Designing a minibinder for small ribosomal subunit protein uS3c of Anthoceros angustus

Target sequence: MGQKINPLGFRLGVTQNHCSHWFAKPNNYYKLLEEDEKMRNCIYNYVRKHIKSSSNYGGIARIEIERKTDLIQIEIYTGFPALLVESRGRGIEELKADVQTVLNLGNRKLRMALTEVEEPYTEPNILAEYIALQLENRVAFRRTMKKAIELTRKTSVKGIKIQIAGRLNGAEIARVEWAREGRVPLQTIRAQINYCYYPAQTIYGVLGIKVWIFQTEE

Starting binder: DDEEEIAAFFAQNPELKEKVEFLIEFLILDGKQNLSRDELKRLVSEIFNLPDDIIDLIVHYVRRRLREHQ

A model of the two together, with the target as the first chain:
């Protein structure tokens, strides 16, 4: 049994860095990764605070960060951007100020934009946040999974799997439960599988939520 | 050796492994264990935008997993 390829040479930075479009010299690489993480955490925390005060699910599908010489461009893809704006006024500018404070930009400029996702329930992150909110509000996990799958039925989703692991309904012993629906369409052009892991904080501990979505671009 | 390569690759890319296992599970449930190598390679290439040699490793892995369920 022999190795043909160094496994480290095939580490793809794509899964966690799909949303970062920048180039760096090696000695700055770690610093830019840390900055990206700070920006993402700031944005997620802001959105969570403002969504909790709303009756709707205005989750984040993804955050794309692009760096140019003296400019950081952030595009936030959300299912319900109106919730961020309607949270009493200056949502995007307030968020921009928060990000500027966290990063200490110096001479760099920051641009931020919100982009609405046309089919929010095709985004595994948004479904995972929906599920997490329901479980945090003590909705039964089977009903929650069924409803989440129902949200995908009128979308371009062709297959979905939801898995929840942990102390379900506050049970003393952790377990894993899942639900799935759909098929893989073999004759489809431009197919993709999207995946999200979301830790939900409940009073009984953390529930691990995994969502896989197979969809096509028709 | 290809199995060792893909296992090391999945260890470095756990989200990719989750996606590949999801694909395998649905192919089995749909009764598609008998896809030809060319059919499977086309499907995997459409789903994953990866270099061709990595695609070949994934196809090899998926074909083996599908055959284990026949």
């Amino acid at each position: 049994m022999g190795q043909k390829i160094n496994p480290l040479g095939f580490r793809l930075g794509v899964t966690q860095n799909h949303c970062s479009h920048w180039f760096a010299k090696p000695n700055n690489y770690y610093k830019l990764l840390e900055e990206d993480e700070k920006m993402r955490n700031c944005i997620y925390n802001y959105v969570r605070k403002h969504i909790k005060s709303s009756s709707n699910y205005g989750g984040i599908a993804r955050i794309e960060i692009e760096r140019k010489t003296d400019l950081i461009q952030i595009e936030i893809y959300t299912g319900f951007p109106a919730l961020l704006v309607e949270s009493r006024g200056r949502g995007i500018e307030e968020l921009k100020a928060d990000v500027q404070t966290v990063l200490n930009l110096g001479n760099r400029k920051l641009r931020m934009a919100l982009t609405e996702v046309e089919e929010p329930y095709t985004e595994p992150n948004i479904l995972a946040e929906y599920i997490a909110l329901q479980l945090e509000n003590r909705v039964a996990f089977r009903r929650t999974m069924k409803k989440a799958i129902e949200l995908t039925r009128k979308t371009s989703v062709k297959g979905i799997k939801i898995q929840i692991a942990g102390r379900l309904n506050g049970a003393e012993i952790a377990r894993v439960e899942w639900a799935r629906e759909g098929r893989v369409p073999l004759q489809t052009i431009r197919a993709q599988i999207n995946y999200c892991y979301y830790p939900a904080q409940t009073i009984y501990g953390v529930l691990g939520i995994k969502v896989w979505i197979f969809q096509t671009e028709e | 050796d290809d199995e060792e390569e893909i296992a090391a690759f999945f260890a470095q890319n756990p989200e990719l492994k989750e996606k590949v296992e999801f694909l395998i599970e649905f192919l089995i449930l749909d009764g598609k264990q008998n896809l030809s190598r060319d059919e499977l390679k086309r499907l995997v290439s459409e789903i994953f935008n990866l270099p061709d040699d990595i695609i070949d490793l994934i196809v090899h892995y998926v074909r083996r997993r599908l055959r284990e369920h026949q």

All structures and outcomes here are computed predictions, with no measured affinities behind them.

What does p.Glu46Lys do in the binder's third helix? The mutant ranks far lower than the starting design and has no reliable pose. Glu46 only grazes target residues Thr188 to Ala191, so contacts explain little, though a positive charge may be unwelcome near target Arg190.

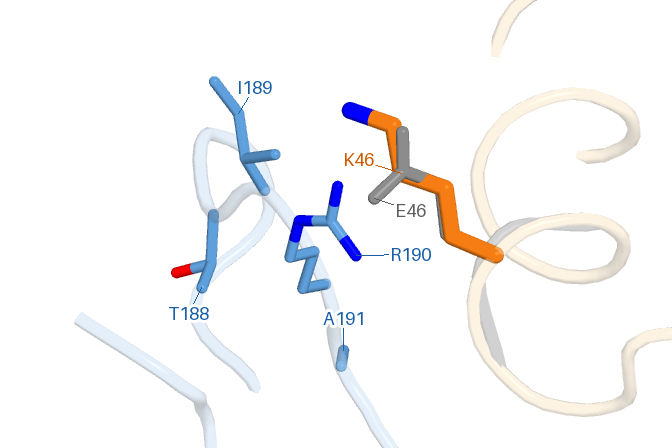
p.Glu46Lys overlaid on the earlier pose beside target Thr188 to Ala191, with the old side chain gray, the new one orange and the target blue. Dashes in these pictures mark polar contacts in a single prediction; the text counts only contacts that most of the models share.

How does the loop change p.Asn34Glu fare? It is predicted to be neutral, and the starting design remains the running best. Neither side chain touches the target consistently, which may be why the added charge is tolerated.

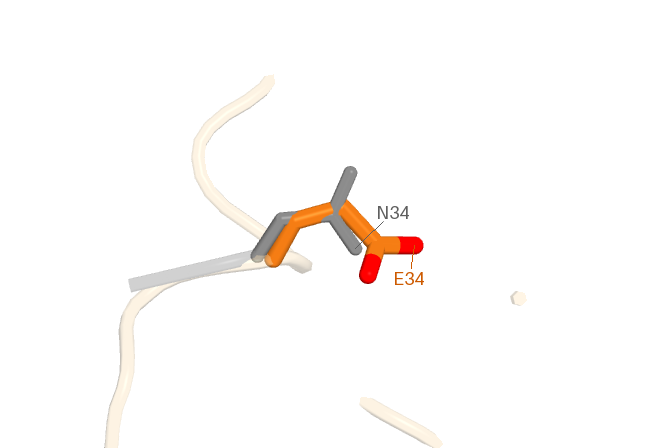
p.Asn34Glu, with no target residue close enough to show.

What about p.Ile47His in the third helix? This mutant is a poorer predicted binder. Ile47 rests against target Ala191, Gln192, Ile193 and Phe214. Histidine loses Gln192, although binder Leu43 gains target Leu186. A polar ring probably suits this largely hydrophobic patch less well.

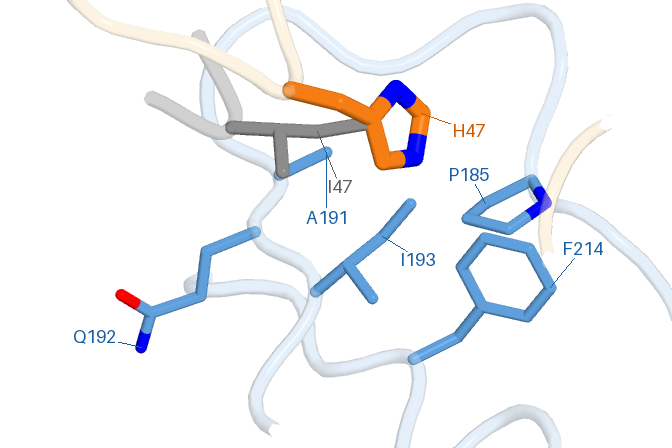
p.Ile47His near target Ala191, Gln192, Ile193 and Phe214.

What happens with p.Phe22Ile in the second helix? It ranks far lower, with no dependable placement on the target. Phe22 lies against target Lys161, Ile193, Trp212, Ile213 and Phe214. Isoleucine is hydrophobic too, but presumably cannot cover the same surface as a broad ring.

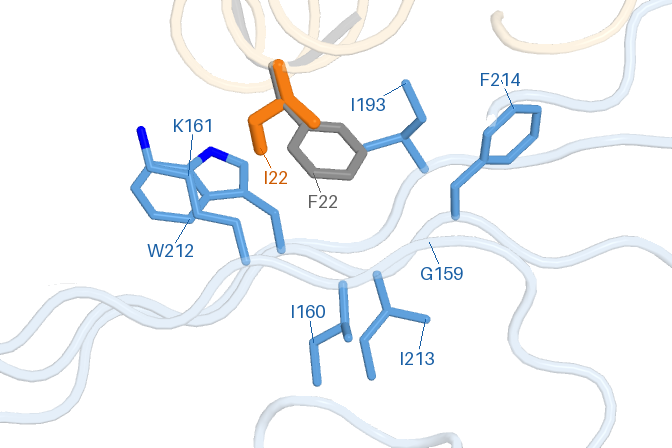
p.Phe22Ile on the earlier pose, among target Lys161, Ile193, Trp212 and Phe214.

And p.Phe22His, which keeps a ring? It is predicted to be strongly deleterious, again leaving the pose uncertain. Histidine is smaller and more polar than phenylalanine, so together these mutants suggest that the site needs both size and hydrophobicity.

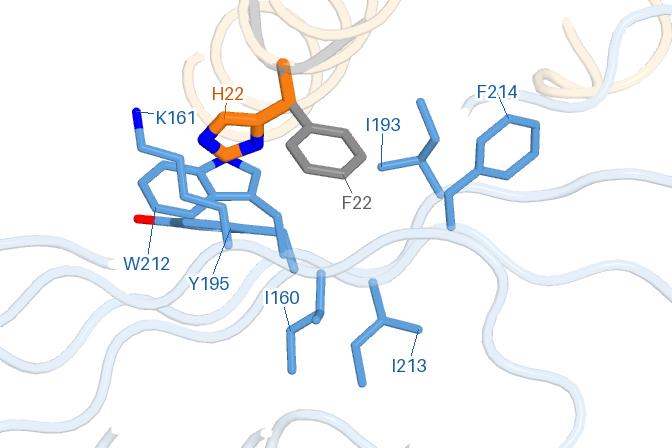
p.Phe22His on the earlier pose, among target Lys161, Ile193, Trp212 and Phe214.

How does p.Glu4Lys/p.Glu18Ile/p.Leu29Glu compare? It is a much poorer predicted binder, without a trustworthy pose. Glu4 has no steady contact, and Leu29 leans on target Arg180. Glu18 touches target Tyr195, makes a backbone hydrogen bond to Trp212 and forms a salt bridge with Lys210. Isoleucine cannot form that bridge, a plausible cost, but no single change is isolated.

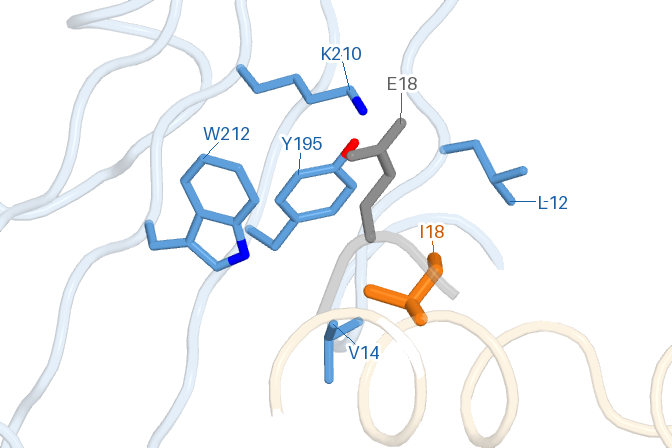
p.Glu18Ile near target Tyr195, Lys210 and Trp212.

What follows from p.Asp1Asn/p.Phe22Pro/p.Leu23Ile? The mutant ranks far lower and cannot be placed reliably. Asp1 makes no lasting contact, while Leu23 meets target Val184 and Ile193. Proline removes the ring at binder position 22 and tends to break helices, making it the likeliest cause, though the other changes may contribute.

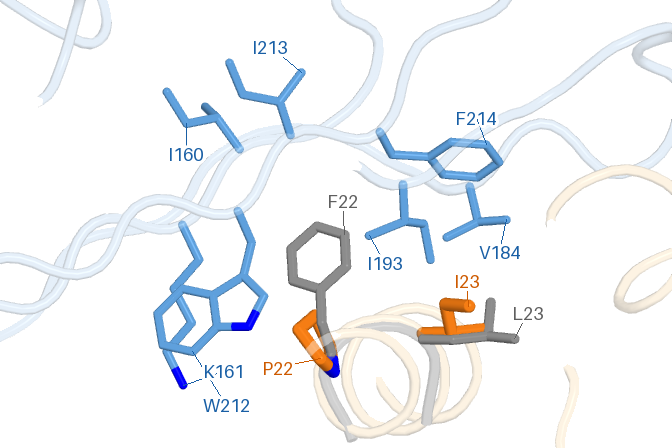
p.Phe22Pro/p.Leu23Ile on the earlier pose, near target Val184, Ile193 and Trp212.

Where does p.Leu29Met/p.Leu40Ile/p.Asp53Glu land? It ranks higher and becomes the running best, carrying all three changes forward. Met29 keeps leucine's contact with target Arg180, and position 40 still has no steady partner. The longer Glu53, in the fourth helix, reaches target Ile5, while binder Asp30 loses its hydrogen bond to the backbone of target Val184. These shifts do not reveal which change helps.

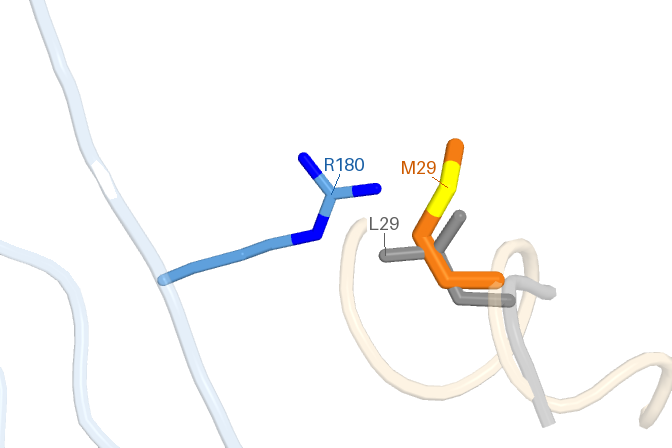
p.Leu29Met beside target Arg180.

What does p.Met29Phe/p.Ile47Ser/p.Glu53Asp do to this design? The combination is predicted to be strongly deleterious, with no secure pose. It puts a ring by target Arg180, shortens the side chain that reaches Ile5, and offers small, polar serine to Gln192, Ile193 and Phe214. Lost hydrophobic packing at binder position 47 is a reasonable but unproven explanation.

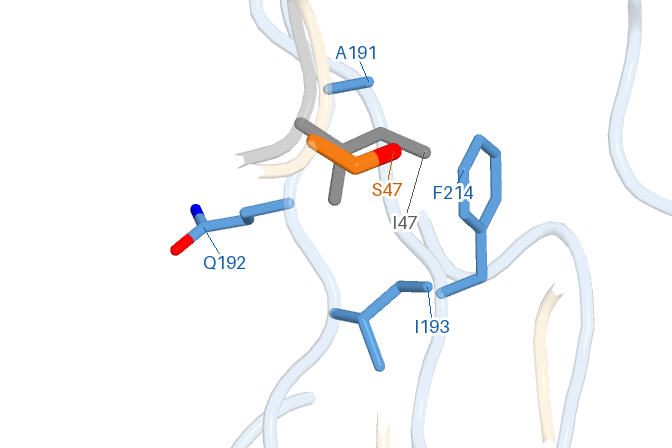
p.Ile47Ser on the earlier pose, facing target Ala191, Gln192, Ile193 and Phe214.

What about p.Ile47Thr alone? It ranks far below the running best, and its pose is uncertain. Threonine branches like isoleucine but is shorter and bears a hydroxyl, suggesting that target Ile193 and Phe214 need a more fully hydrophobic partner.

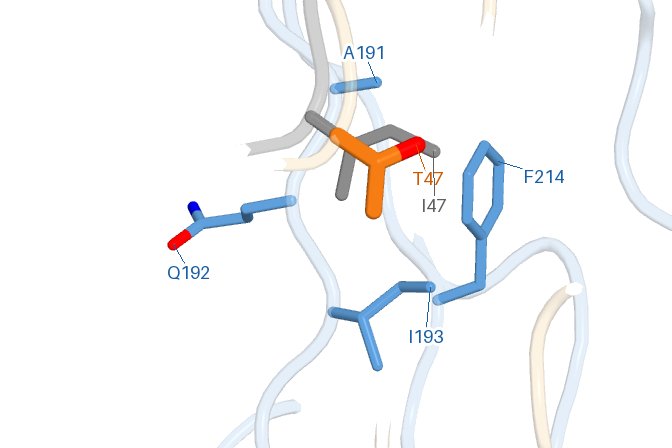
p.Ile47Thr on the earlier pose, facing target Ala191, Gln192, Ile193 and Phe214.

How does p.Phe22Leu/p.Phe26Arg/p.Glu46Asp fare? Predicted binding is much poorer, and no convincing pose emerges. Position 22 loses its ring. In the second helix, Arg26 brings positive charge where phenylalanine touched target Arg180, Gly182, Arg183 and Val184. Aspartate shortens Glu46, which in the running best hydrogen-bonds to the backbone of target Arg190 and Ala191. Any of these could be costly.

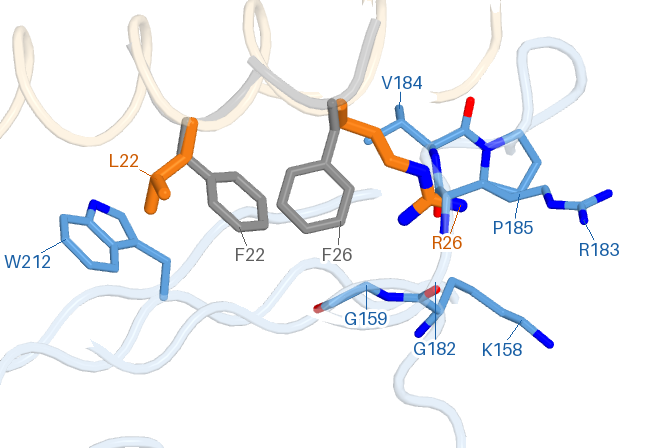
p.Phe22Leu/p.Phe26Arg on the earlier pose, near target Gly159, Arg183, Val184 and Trp212.

What does p.Glu46Lys do in the current background? It ranks far lower here too. Lys46 loses those backbone hydrogen bonds and merely brushes target Ala191. The pose shifts, breaking binder Arg42's hydrogen bond to the backbone of target Leu186 and separating Ile47 from target Gln192. A carboxylate can accept hydrogen bonds from backbone amides and lysine's amino group cannot, which may explain the preference.

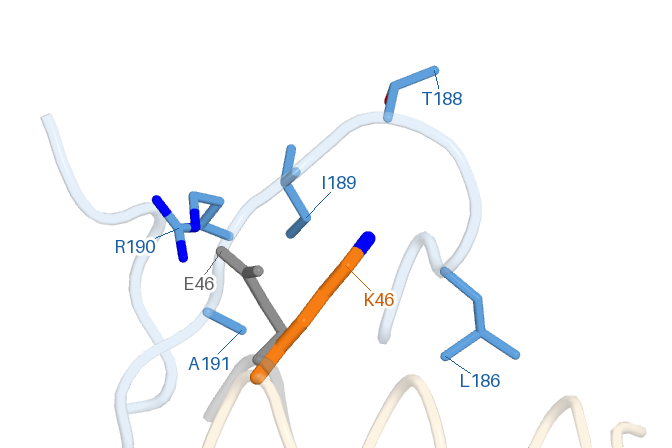
p.Glu46Lys near target Leu186 and Thr188 to Ala191.

What happens with p.Phe26Leu? It is predicted to be beneficial and joins the running best. Leucine gives up target Arg180 and Arg183, keeps Gly182 and Val184, and gains Gly159 and Phe214. Binder Leu27 now touches target Val184 as Leu23 leaves it, Met29 reaches target Glu181, and Asp30 recovers its hydrogen bond to Val184. The smaller side chain seems to let the helix settle more snugly.

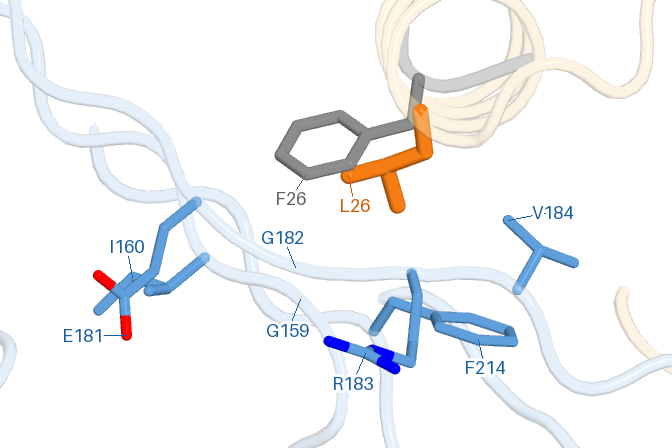
p.Phe26Leu among target Gly159, Gly182, Val184 and Phe214.

How does p.Ala7Glu in the first helix compare? The mutant ranks far lower and lacks a reliable pose. Ala7 has no steady target contact, so the interface offers no explanation. Glutamate might disturb the binder's own fold.

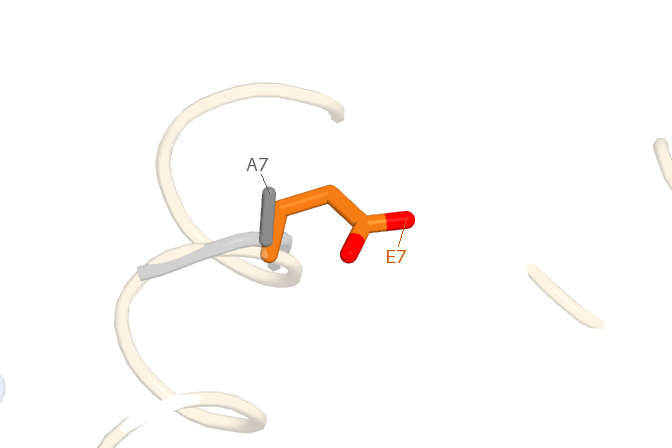
p.Ala7Glu on the earlier pose, with no target residue close enough to show.

And p.Ile47Trp? It makes a much poorer predicted binder. Tryptophan keeps target Ala191, Ile193 and Phe214 and trades Gln192 for Val184. Meanwhile binder Glu25 stops packing against target Arg180, Leu26 leaves Gly159, and Leu43 leaves Val184. The large ring probably displaces its neighbors, so fit appears to matter alongside hydrophobicity.

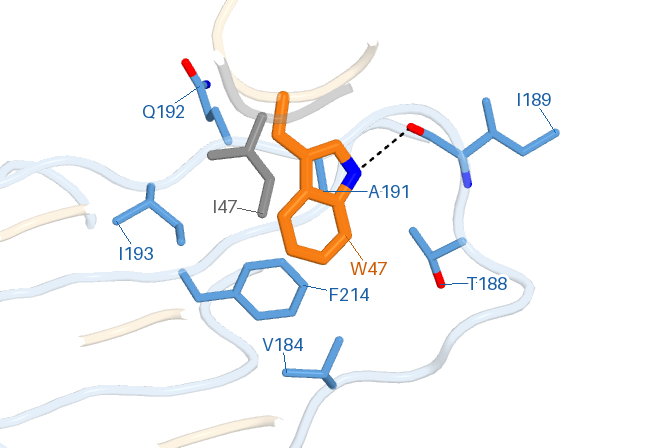
p.Ile47Trp near target Val184, Ala191, Ile193 and Phe214.

What comes of p.Met29Ala? Its rank is essentially unchanged, and the running best keeps methionine. Met29 lies against target Arg180 and Glu181, whereas alanine only skims Arg180. Binder Phe22 and Leu26 pick up Arg180, perhaps compensating, although Leu26 loses target Gly159 and Gly182. A long side chain seems optional here.

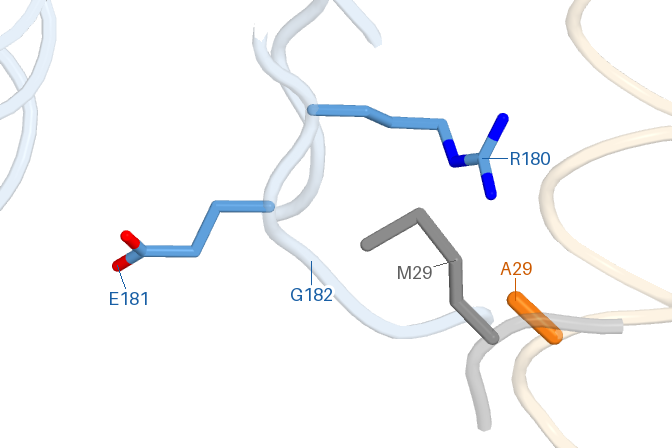
p.Met29Ala beside target Arg180, Glu181 and Gly182.

How does p.Leu26Phe/p.Leu43Tyr/p.Ile47Leu fare? It is predicted to be strongly deleterious. Phe26 spreads across target Arg180 to Val184 but loses Phe214. Tyr43 trades target Val184 for Pro185 and Leu186, hydrogen-bonding to the latter's backbone, while Leu47 keeps isoleucine's partners. Binder Ala8 gains target Leu8, but Leu27, Met29 and Asp30 lose packing against target Val184, Glu181 and Arg183, respectively. Undoing the earlier gain at position 26 probably contributes, though the changes cannot be separated.

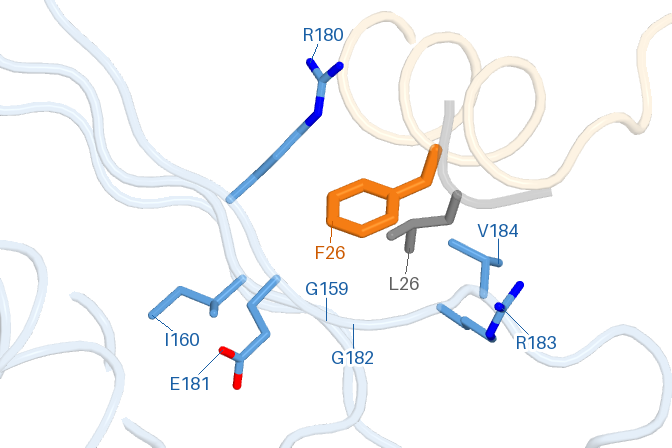
p.Leu26Phe near target Gly159 and Arg180 to Val184.

The best design overall is p.Phe26Leu/p.Leu29Met/p.Leu40Ile/p.Asp53Glu, which ranks far higher than the start and has a confidently predicted interface.

Final binder: DDEEEIAAFFAQNPELKEKVEFLIELLIMDGKQNLSRDEIKRLVSEIFNLPDEIIDLIVHYVRRRLREHQ

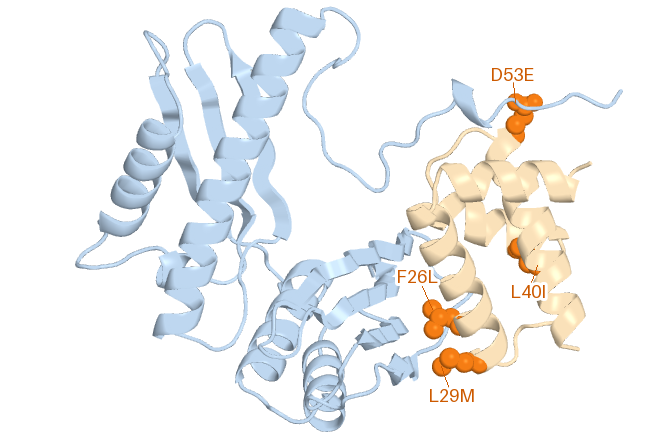
The final complex, with the target pale blue, the binder pale orange and the changed side chains as orange spheres.

For this target, the predictions favor closely fitting hydrophobic side chains on the second and third helices. They favor phenylalanine at binder position 22 against target Ile193, Trp212 and Phe214, leucine at 26 between Gly159, Val184 and Phe214, and isoleucine at 47 against Ala191 to Ile193 and Phe214.

Around this core, they favor Glu46 facing the backbone of target Arg190 and Ala191. The modelled interface also pairs binder Glu18 with target Lys210, and Glu25 with Lys161 and Arg180, though neither glutamate is tested alone. Binder position 34 tolerates glutamate and 29 tolerates alanine. The predictions argue against smaller or polar residues at 22, polar or oversized ones at 47, lysine at 46, and glutamate at 7, even though that position makes no steady contact with the target.